User: The target is a lipoprotein from Pseudomonadales: MPLRPIALLGLTLLLTACAGKPPVPEAPAPVPELVEESASELLHQLSGSLLGVPKGADVELALLEVHPRNRPDKLLSSVQLKGRGDALPFILKFNPENFPSDQRVELRGRVTQSGRLIMRLPPKTIHSDDSRALGPLHLVPAP
The starting minibinder is: SRLRRLVIRMLRRMIRRSRDPEEKRLLKKVLAMVEAGDEDIMNFAINIEQYYESGDEERFMRQLREIVEYIESGGKSFWGFLRRRFRNQ

Modelled complex:
Amino acid sequence: MPLRPIALLGLTLLLTACAGKPPVPEAPAPVPELVEESASELLHQLSGSLLGVPKGADVELALLEVHPRNRPDKLLSSVQLKGRGDALPFILKFNPENFPSDQRVELRGRVTQSGRLIMRLPPKTIHSDDSRALGPLHLVPAP
Amino acid sequence: SRLRRLVIRMLRRMIRRSRDPEEKRLLKKVLAMVEAGDEDIMNFAINIEQYYESGDEERFMRQLREIVEYIESGGKSFWGFLRRRFRNQ
């Protein structure tokens, strides 16, 4: 089941499209998803790439409010990715309305392989709710 | 909230498109938590579609089971789940 063909209901459509009539221009445009709000329009994002992730490893990034003793207090967002054996691009969407004005926010990350933590991202402070490209980020081996 | 409604719609779309009954079952549990107003599960779910599109179905399913098992462990907040995963950073 490798593919999730978003070409989904296309089978039905294809069956009708075989007419040799060149329909024109039927502006096919009305994609319902284009008319409805998407969650992405309300969100900001952090982007970048993770360096050193082994192929197939599980990666979890989290944007967190952090208590004064470096204890995570609240999750603002998270994403999970699969390592590719090379620089791993990521996009982490978050709700800017939840970004605190009086708490430190950190991006933290962990990499596991076969259920074992093998690397982590040194915590990176995120200073504002702006969308931001963070560039390449290096991971360190887990203790 | 407006974002919560959009996340609910996204989850319902994913459930409708899924062809795997176990995937549907796990997504419905996530949906129920978002509908109940759990902010931590909602914040987790914001990026779930990107995850789904990664194409690694076995990994996606394992991660869904993990979060659902945490939900179903009763009593424990999502914050406790989060602390364990990121405490030693």
């Amino acid at each position: 089941m490798p593919l999730r063909p978003i070409a989904l209901l296309g089978l039905t459509l294809l069956l009708t499209a075989c007419a040799g009539k060149p329909p024109v221009p039927e502006a096919p445009a009305p994609v319902p998803e284009l008319v409805e709000e998407s969650a992405s329009e309300l969100l900001h994002q952090l982007s970048g790439s993770l360096l050193g992730v082994p192929k197939g490893a599980d990666v979890e990034l989290a944007l967190l409010e952090v208590h004064p003793r470096n204890r995570p207090d609240k999750l603002l967002s998270s994403v999970q990715l699969k390592g590719r054996g090379d620089a791993l691009p990521f996009i982490l969407k978050f709700n800017p309305e939840n970004f605190p004005s009086d708490q430190r926010v950190e991006l933290r990350g962990r990499v596991t392989q076969s259920g074992r933590l093998i690397m982590r991202l040194p915590p990176k402070t995120i200073h504002s709710d702006d969308s931001r490209a963070l560039g390449p980020l290096h991971l360190v081996p887990a203790p | 909230s407006r974002l919560r409604r959009l996340v609910i719609r996204m989850l319902r779309r994913m459930i409708r498109r899924s062809r795997d009954p176990e995937e549907k079952r796990l997504l419905k549990k996530v949906l129920a938590m978002v509908e109940a107003g759990d902010e931590d599960i909602m914040n987790f779910a914001i990026n779930i579609e990107q995850y789904y599109e990664s194409g690694d179905e076995e990994r996606f399913m394992r991660q869904l089971r993990e979060i659902v098992e945490y939900i179903e462990s009763g009593g424990k907040s999502f914050w406790g789940f989060l602390r364990r995963r990121f405490r030693n950073q």
Where do they meet?

Expert: Binder helix 1 lies against the target's Glu36 to Leu43. Helices 3 and 4 meet the strands around Ser77, Gln80 and Lys93, and helix 5 reaches Glu60 and Arg110. All structures and outcomes here are predictions, with no measured affinities behind them. Each mutant is built on the template, the best design so far.

User: Suppose I46N+Q63F were introduced. What would happen to binding?

Expert: It would probably weaken sharply. The binder's Ile46 rests on target Leu43 and its Gln63 on target Gln80, but the mutant has no reliable pose. Polar asparagine may suit a leucine neighbour poorly, though either mutation could be responsible.

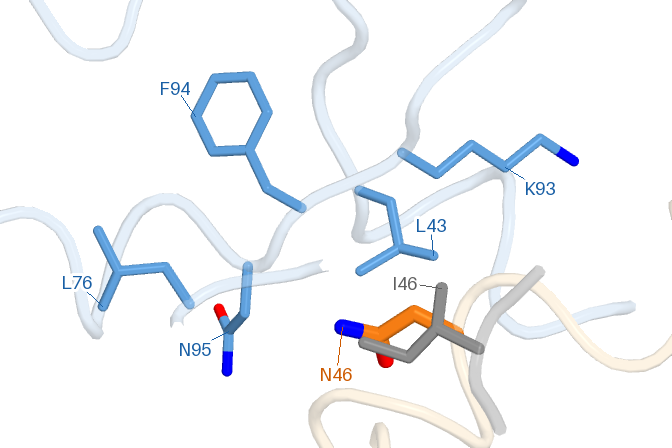
I46N near Leu43 and Phe94, with the old side chain gray, the new one orange and target residues blue. These views use one predicted model apiece and draw its polar contacts as dashes; the text goes by what most predictions agree on, which may be fewer bonds.

User: Could E49D+D56Q weaken the interaction?

Expert: Unlikely; it should strengthen it, so this becomes the template. Glu49 has no lasting contact, whereas the shorter Asp49 forms a salt bridge with target Lys93 and touches Val35. Position 56 only grazes target Lys82 either way. The bridge plausibly helps, but the pose also shifts.

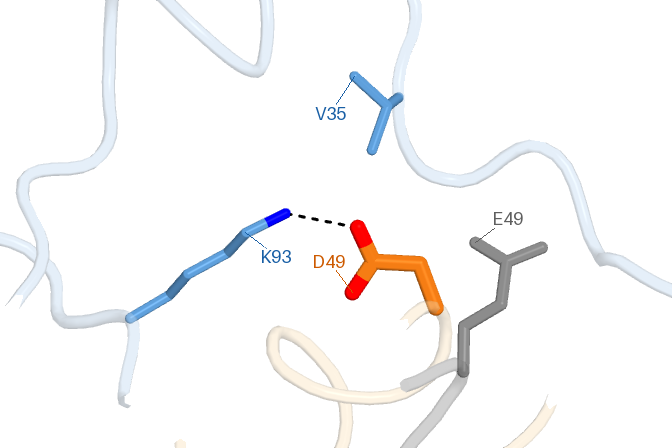
E49D with target Val35 and Lys93.

User: Would R59I+F60L+N88R help or hurt?

Expert: It is predicted to help, and all three mutations join the template. Arg59 bridges to target Asp58 but sits near positively charged Lys82. Ile59 gives up the bridge and lies against Gln80, Leu81 and Lys82, perhaps benefiting from nonpolar packing without repulsion. Binder Leu60 makes no stable contact and Arg88 only brushes the target, though neither can be discounted.

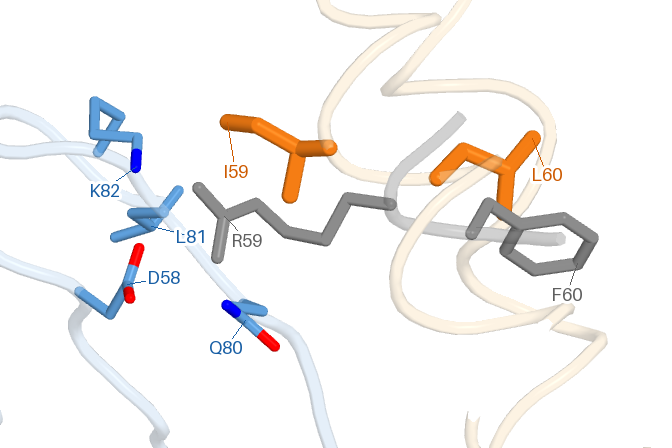
R59I and F60L with target Asp58, Gln80, Leu81 and Lys82.

User: Suppose the template gets L6R+N43Y+R83Q. What happens?

Expert: Binding would probably fall steeply. Binder Leu6 covers target Glu37, Ser38, Ala39 and Leu42; arginine leaves Glu37 and pairs with Glu41. Tyr43 trades asparagine's hydrogen bond to the target's Leu75 backbone for one to Asn98, while Gln83 bonds to the Asp73 backbone. The new polar links apparently cannot replace the old fit.

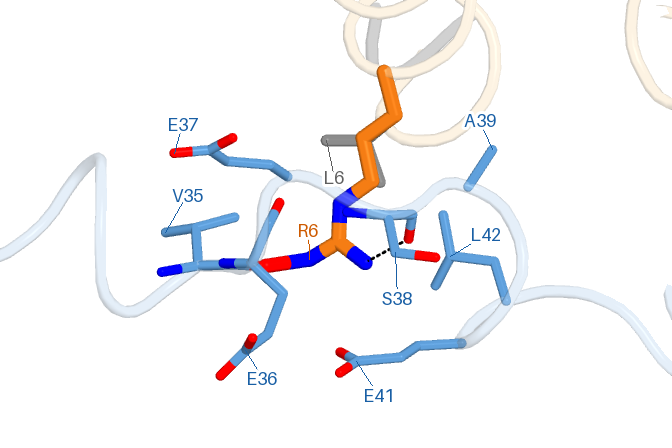
L6R with target Glu37, Ala39, Glu41 and Leu42.

User: Could L6I+F44Q weaken binding?

Expert: Yes, it likely does. Ile6 keeps leucine's partners, and Gln44 skims target Leu75 and Ser78, where phenylalanine has no regular contact. These changes explain little, although elsewhere binder Asn43 loses its hold on Leu75 and Leu76.

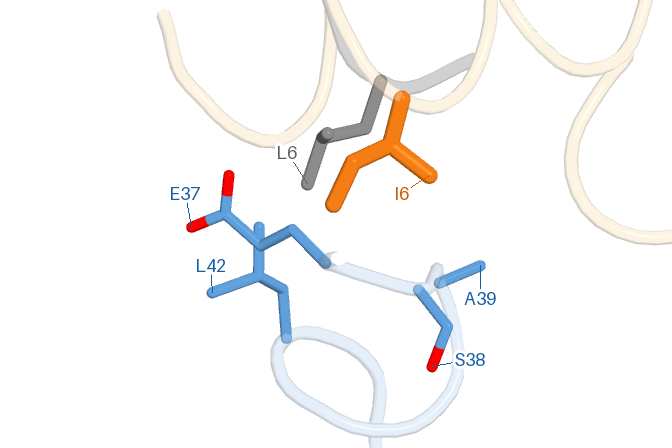
L6I with target Glu37, Ser38, Ala39 and Leu42.

User: Would R2Q+N43S help or hurt?

Expert: Neither, by prediction, so the template stays. Gln2 still touches target Leu42 but loses arginine's salt bridge to Glu37. Small, polar Ser43 keeps the bond to the target's Leu75 backbone and adds backbone bonds with Leu76 and Ser78. Gains and losses may cancel.

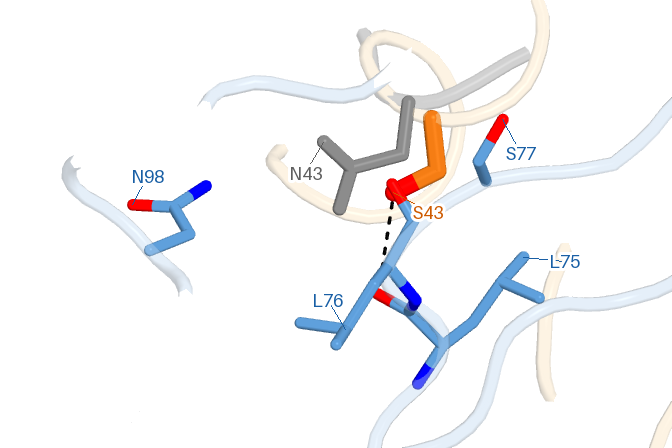
N43S with target Leu75, Leu76 and Ser77.

User: Suppose L6F+F86Y were introduced. What then?

Expert: Binding would probably weaken. Phe6 retains target Ala39 and Leu42 but loses Glu37 and Ser38. Tyr86 keeps most of phenylalanine's contacts, and its hydroxyl allows a hydrogen bond to target Glu60. The cost may lie in helix 1, or in binder Asn43 again releasing Leu75.

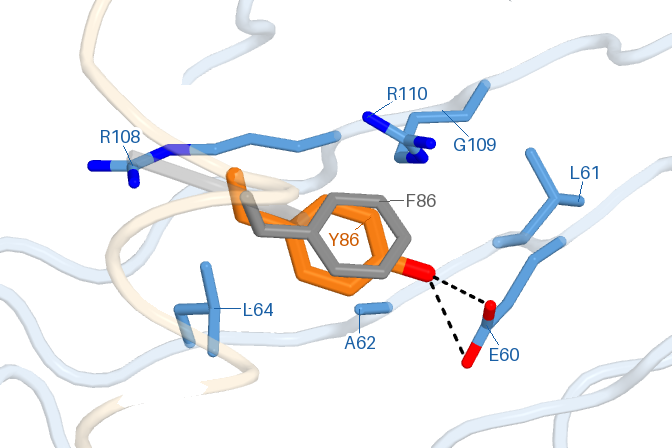
F86Y with target Glu60, Ala62, Leu64, Arg108 and Arg110.

User: Could L6W+F44A+R85I weaken the interaction?

Expert: Yes, likely by a lot. Bulky Trp6 also loses target Glu37 and Ser38, and Ala44 has no firm contact. Ile85 cannot make arginine's salt bridge to target Glu60 and hardly reaches Arg110. The pose shifts, possibly because two separate patches are disturbed.

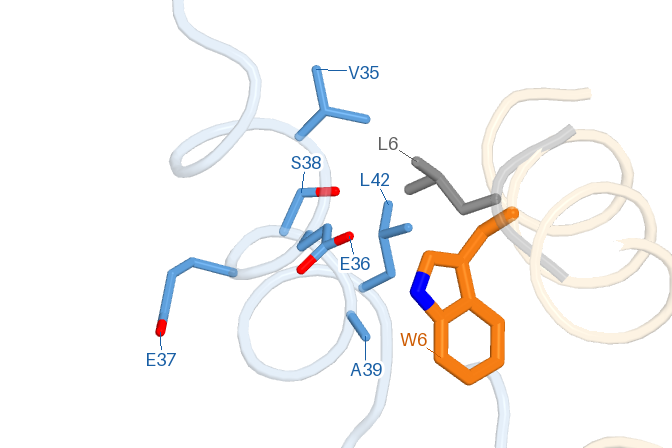
L6W with target Glu37, Ser38, Ala39 and Leu42.

User: Would I46L+N47L+R83Y help or hurt?

Expert: It is expected to hurt badly, and no dependable pose emerges. In the template, Ile46 sits against target Leu43 and Phe94, while Arg83 is peripheral. Asn47 hydrogen-bonds to target Ser77 and the backbones of Ser78 and Lys93. Leucine's side chain cannot make such bonds, a plausible but unisolated cause.

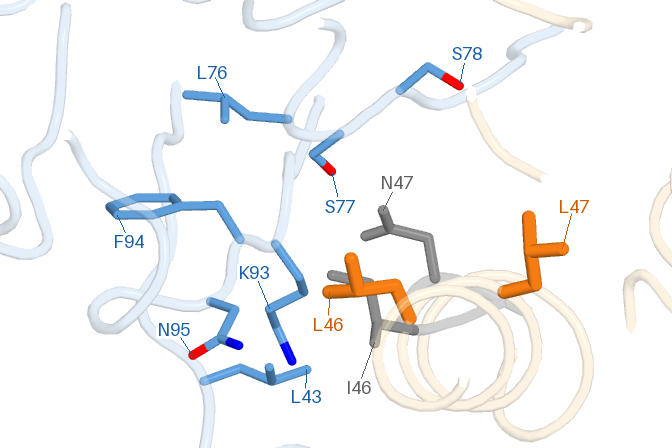
I46L and N47L with target Leu43, Ser77, Ser78, Lys93 and Phe94.

User: Suppose the mutations are L3F+F78S. How does binding respond?

Expert: It would probably decline. Binder Leu3 nestles among target Ala39, Leu42, Leu43 and Asn95, but Phe3 keeps only the last two, suggesting that the ring fits less well. Position 78 has no consistent contact before or after.

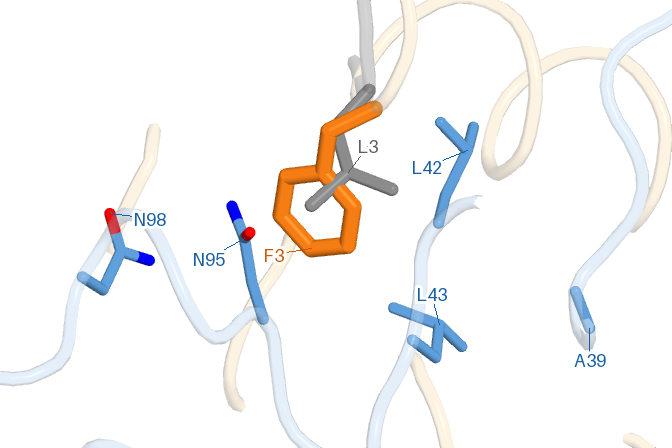
L3F with target Ala39, Leu42, Leu43 and Asn95.

User: Could L3E+L6F weaken it?

Expert: Yes, a large loss is likely. Glu3 leaves target Ala39 and Leu43 and brings its negative charge near Glu97, while Phe6 loses Glu37. A carboxylate seems ill suited to this mostly nonpolar patch beside an acid.

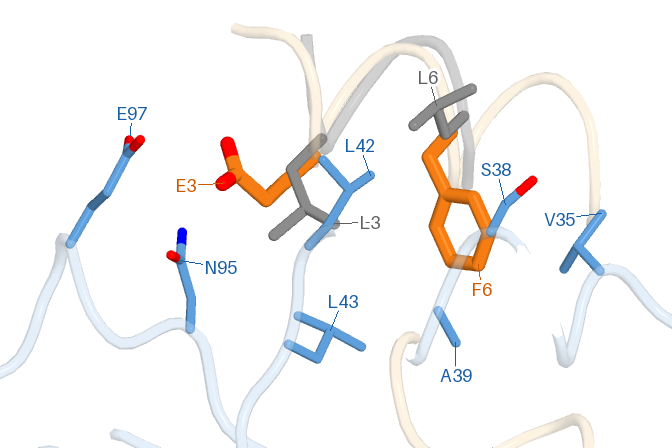
L3E and L6F with target Ala39, Leu42, Leu43 and Glu97.

User: Would D49F+W79Q help or hurt?

Expert: Hurt, according to the prediction. Phe49 loses the salt bridge to target Lys93 and finds no replacement. Gln79 touches target Leu75, as tryptophan does, and adds a bond to its backbone. That makes the missing bridge the likelier cause.

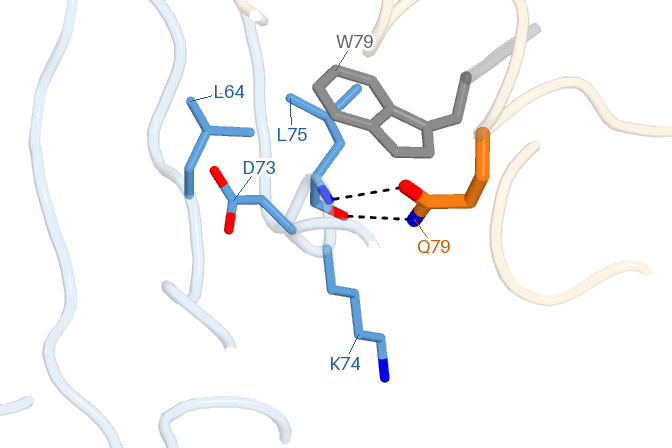
W79Q with target Asp73, Lys74 and Leu75.

User: Suppose L3Q+N43E+W79Q were introduced. What would happen?

Expert: Binding would probably drop greatly. Gln3 hydrogen-bonds to target Asn95 and the Leu42 backbone but leaves Ala39 and Leu43. Glu43 loses the bond to the target's Leu75 backbone, although Gln79 makes one. Added hydrogen bonds seem a poor exchange for leucine's packing.

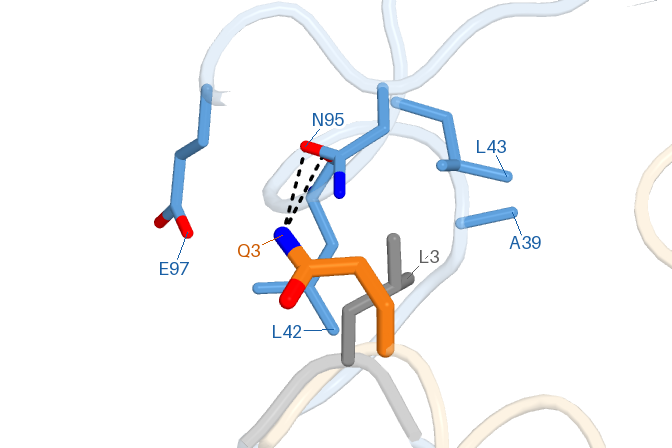
L3Q with target Ala39, Leu42, Leu43 and Asn95.

User: Could L6I+Q50E+R85D weaken the interaction?

Expert: Yes, it likely does. Ile6 now touches only target Ser38 and Ala39, and Glu50 loses glutamine's hydrogen bond to the Ile91 backbone, perhaps for lack of a donor. Asp85 pairs with target Arg110 instead of Glu60. The pose shifts, and the blame cannot be divided.

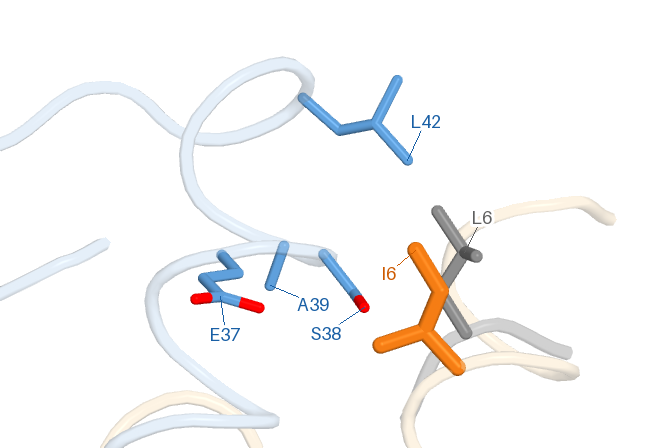
L6I with target Glu37, Ser38, Ala39 and Leu42.

User: Would R2P+Q63W+W79Y help or hurt?

Expert: It should hurt. Pro2 loses the bridge to target Glu37, Trp63 touches Gln80 without glutamine's hydrogen bond, and Tyr79 moves from Leu75 to Pro72. R2Q+N43S loses that same bridge and bond at no predicted net cost, so those losses alone may not explain this.

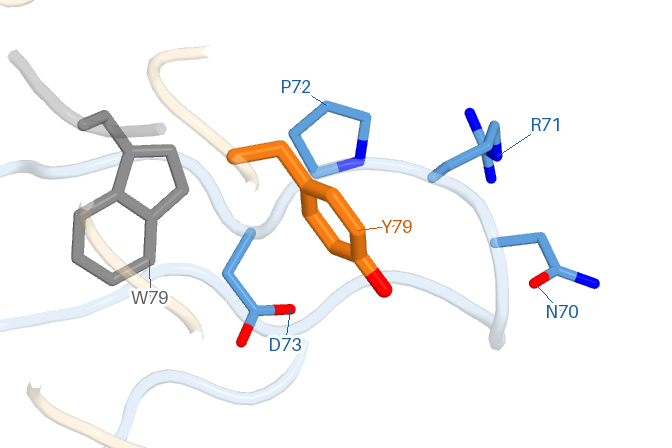
W79Y near target Pro72 and Asp73, with the old binder overlaid on the new pose.

User: Suppose D40S+R85P were introduced. What happens to binding?

Expert: It would probably weaken. Position 40 only brushes target Leu75 either way. Pro85 loses arginine's salt bridge to target Glu60 and its backbone bond with Arg110, and the pose shifts. Proline may also distort helix 5.

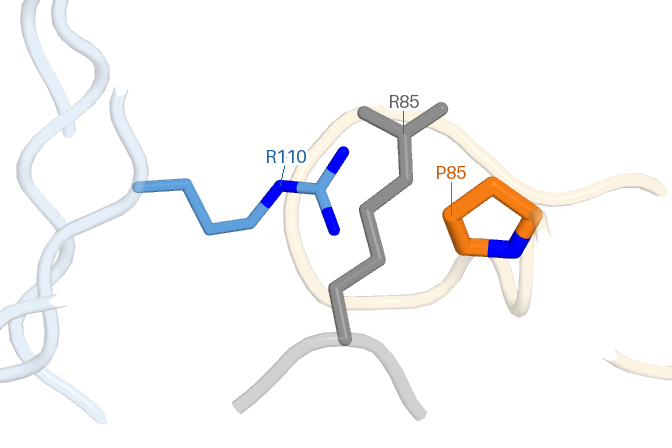
R85P near target Arg110, with the old binder overlaid on the new pose.

User: Which design is best overall?

Expert: The template carrying E49D+D56Q+R59I+F60L+N88R, which has a confidently modelled interface and is predicted to bind far better than the start: SRLRRLVIRMLRRMIRRSRDPEEKRLLKKVLAMVEAGDEDIMNFAINIDQYYESGQEEILMRQLREIVEYIESGGKSFWGFLRRRFRRQ

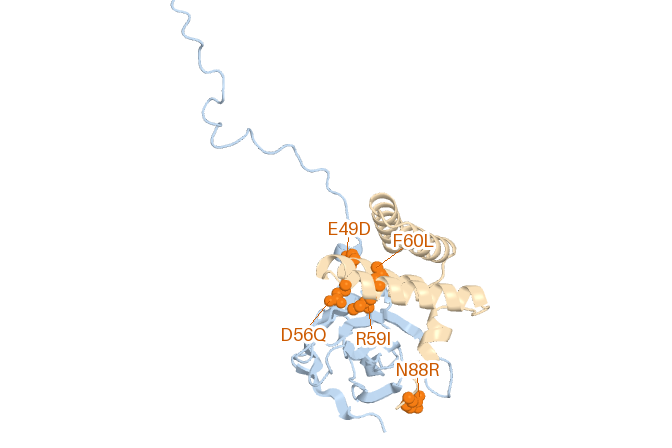
The final complex, with the target pale blue, the binder pale orange and mutated side chains as orange spheres.

User: What does this target want from a binder?

Expert: The predictions favor leucines at binder positions 3 and 6 against the target's Ala39 and Leu42, and Ile46 against Leu43 and Phe94. Along the target's strands, they favor small polar residues that bond to the backbone: asparagine or serine at 43, and Asn47. They also favor Asp49 opposite Lys93, nonpolar Ile59 beside Lys82, Arg85 opposite Glu60, and aromatic Phe86 lying across Ala62 and Arg108 to Arg110.

They disfavor aromatic, charged or polar replacements at 3 and 6 (even isoleucine at 6), tyrosine or glutamate at 43, changes to 46 and 47, and losing the bridges at 49 and 85. Every mutant combines mutations, so each of these preferences is an inference.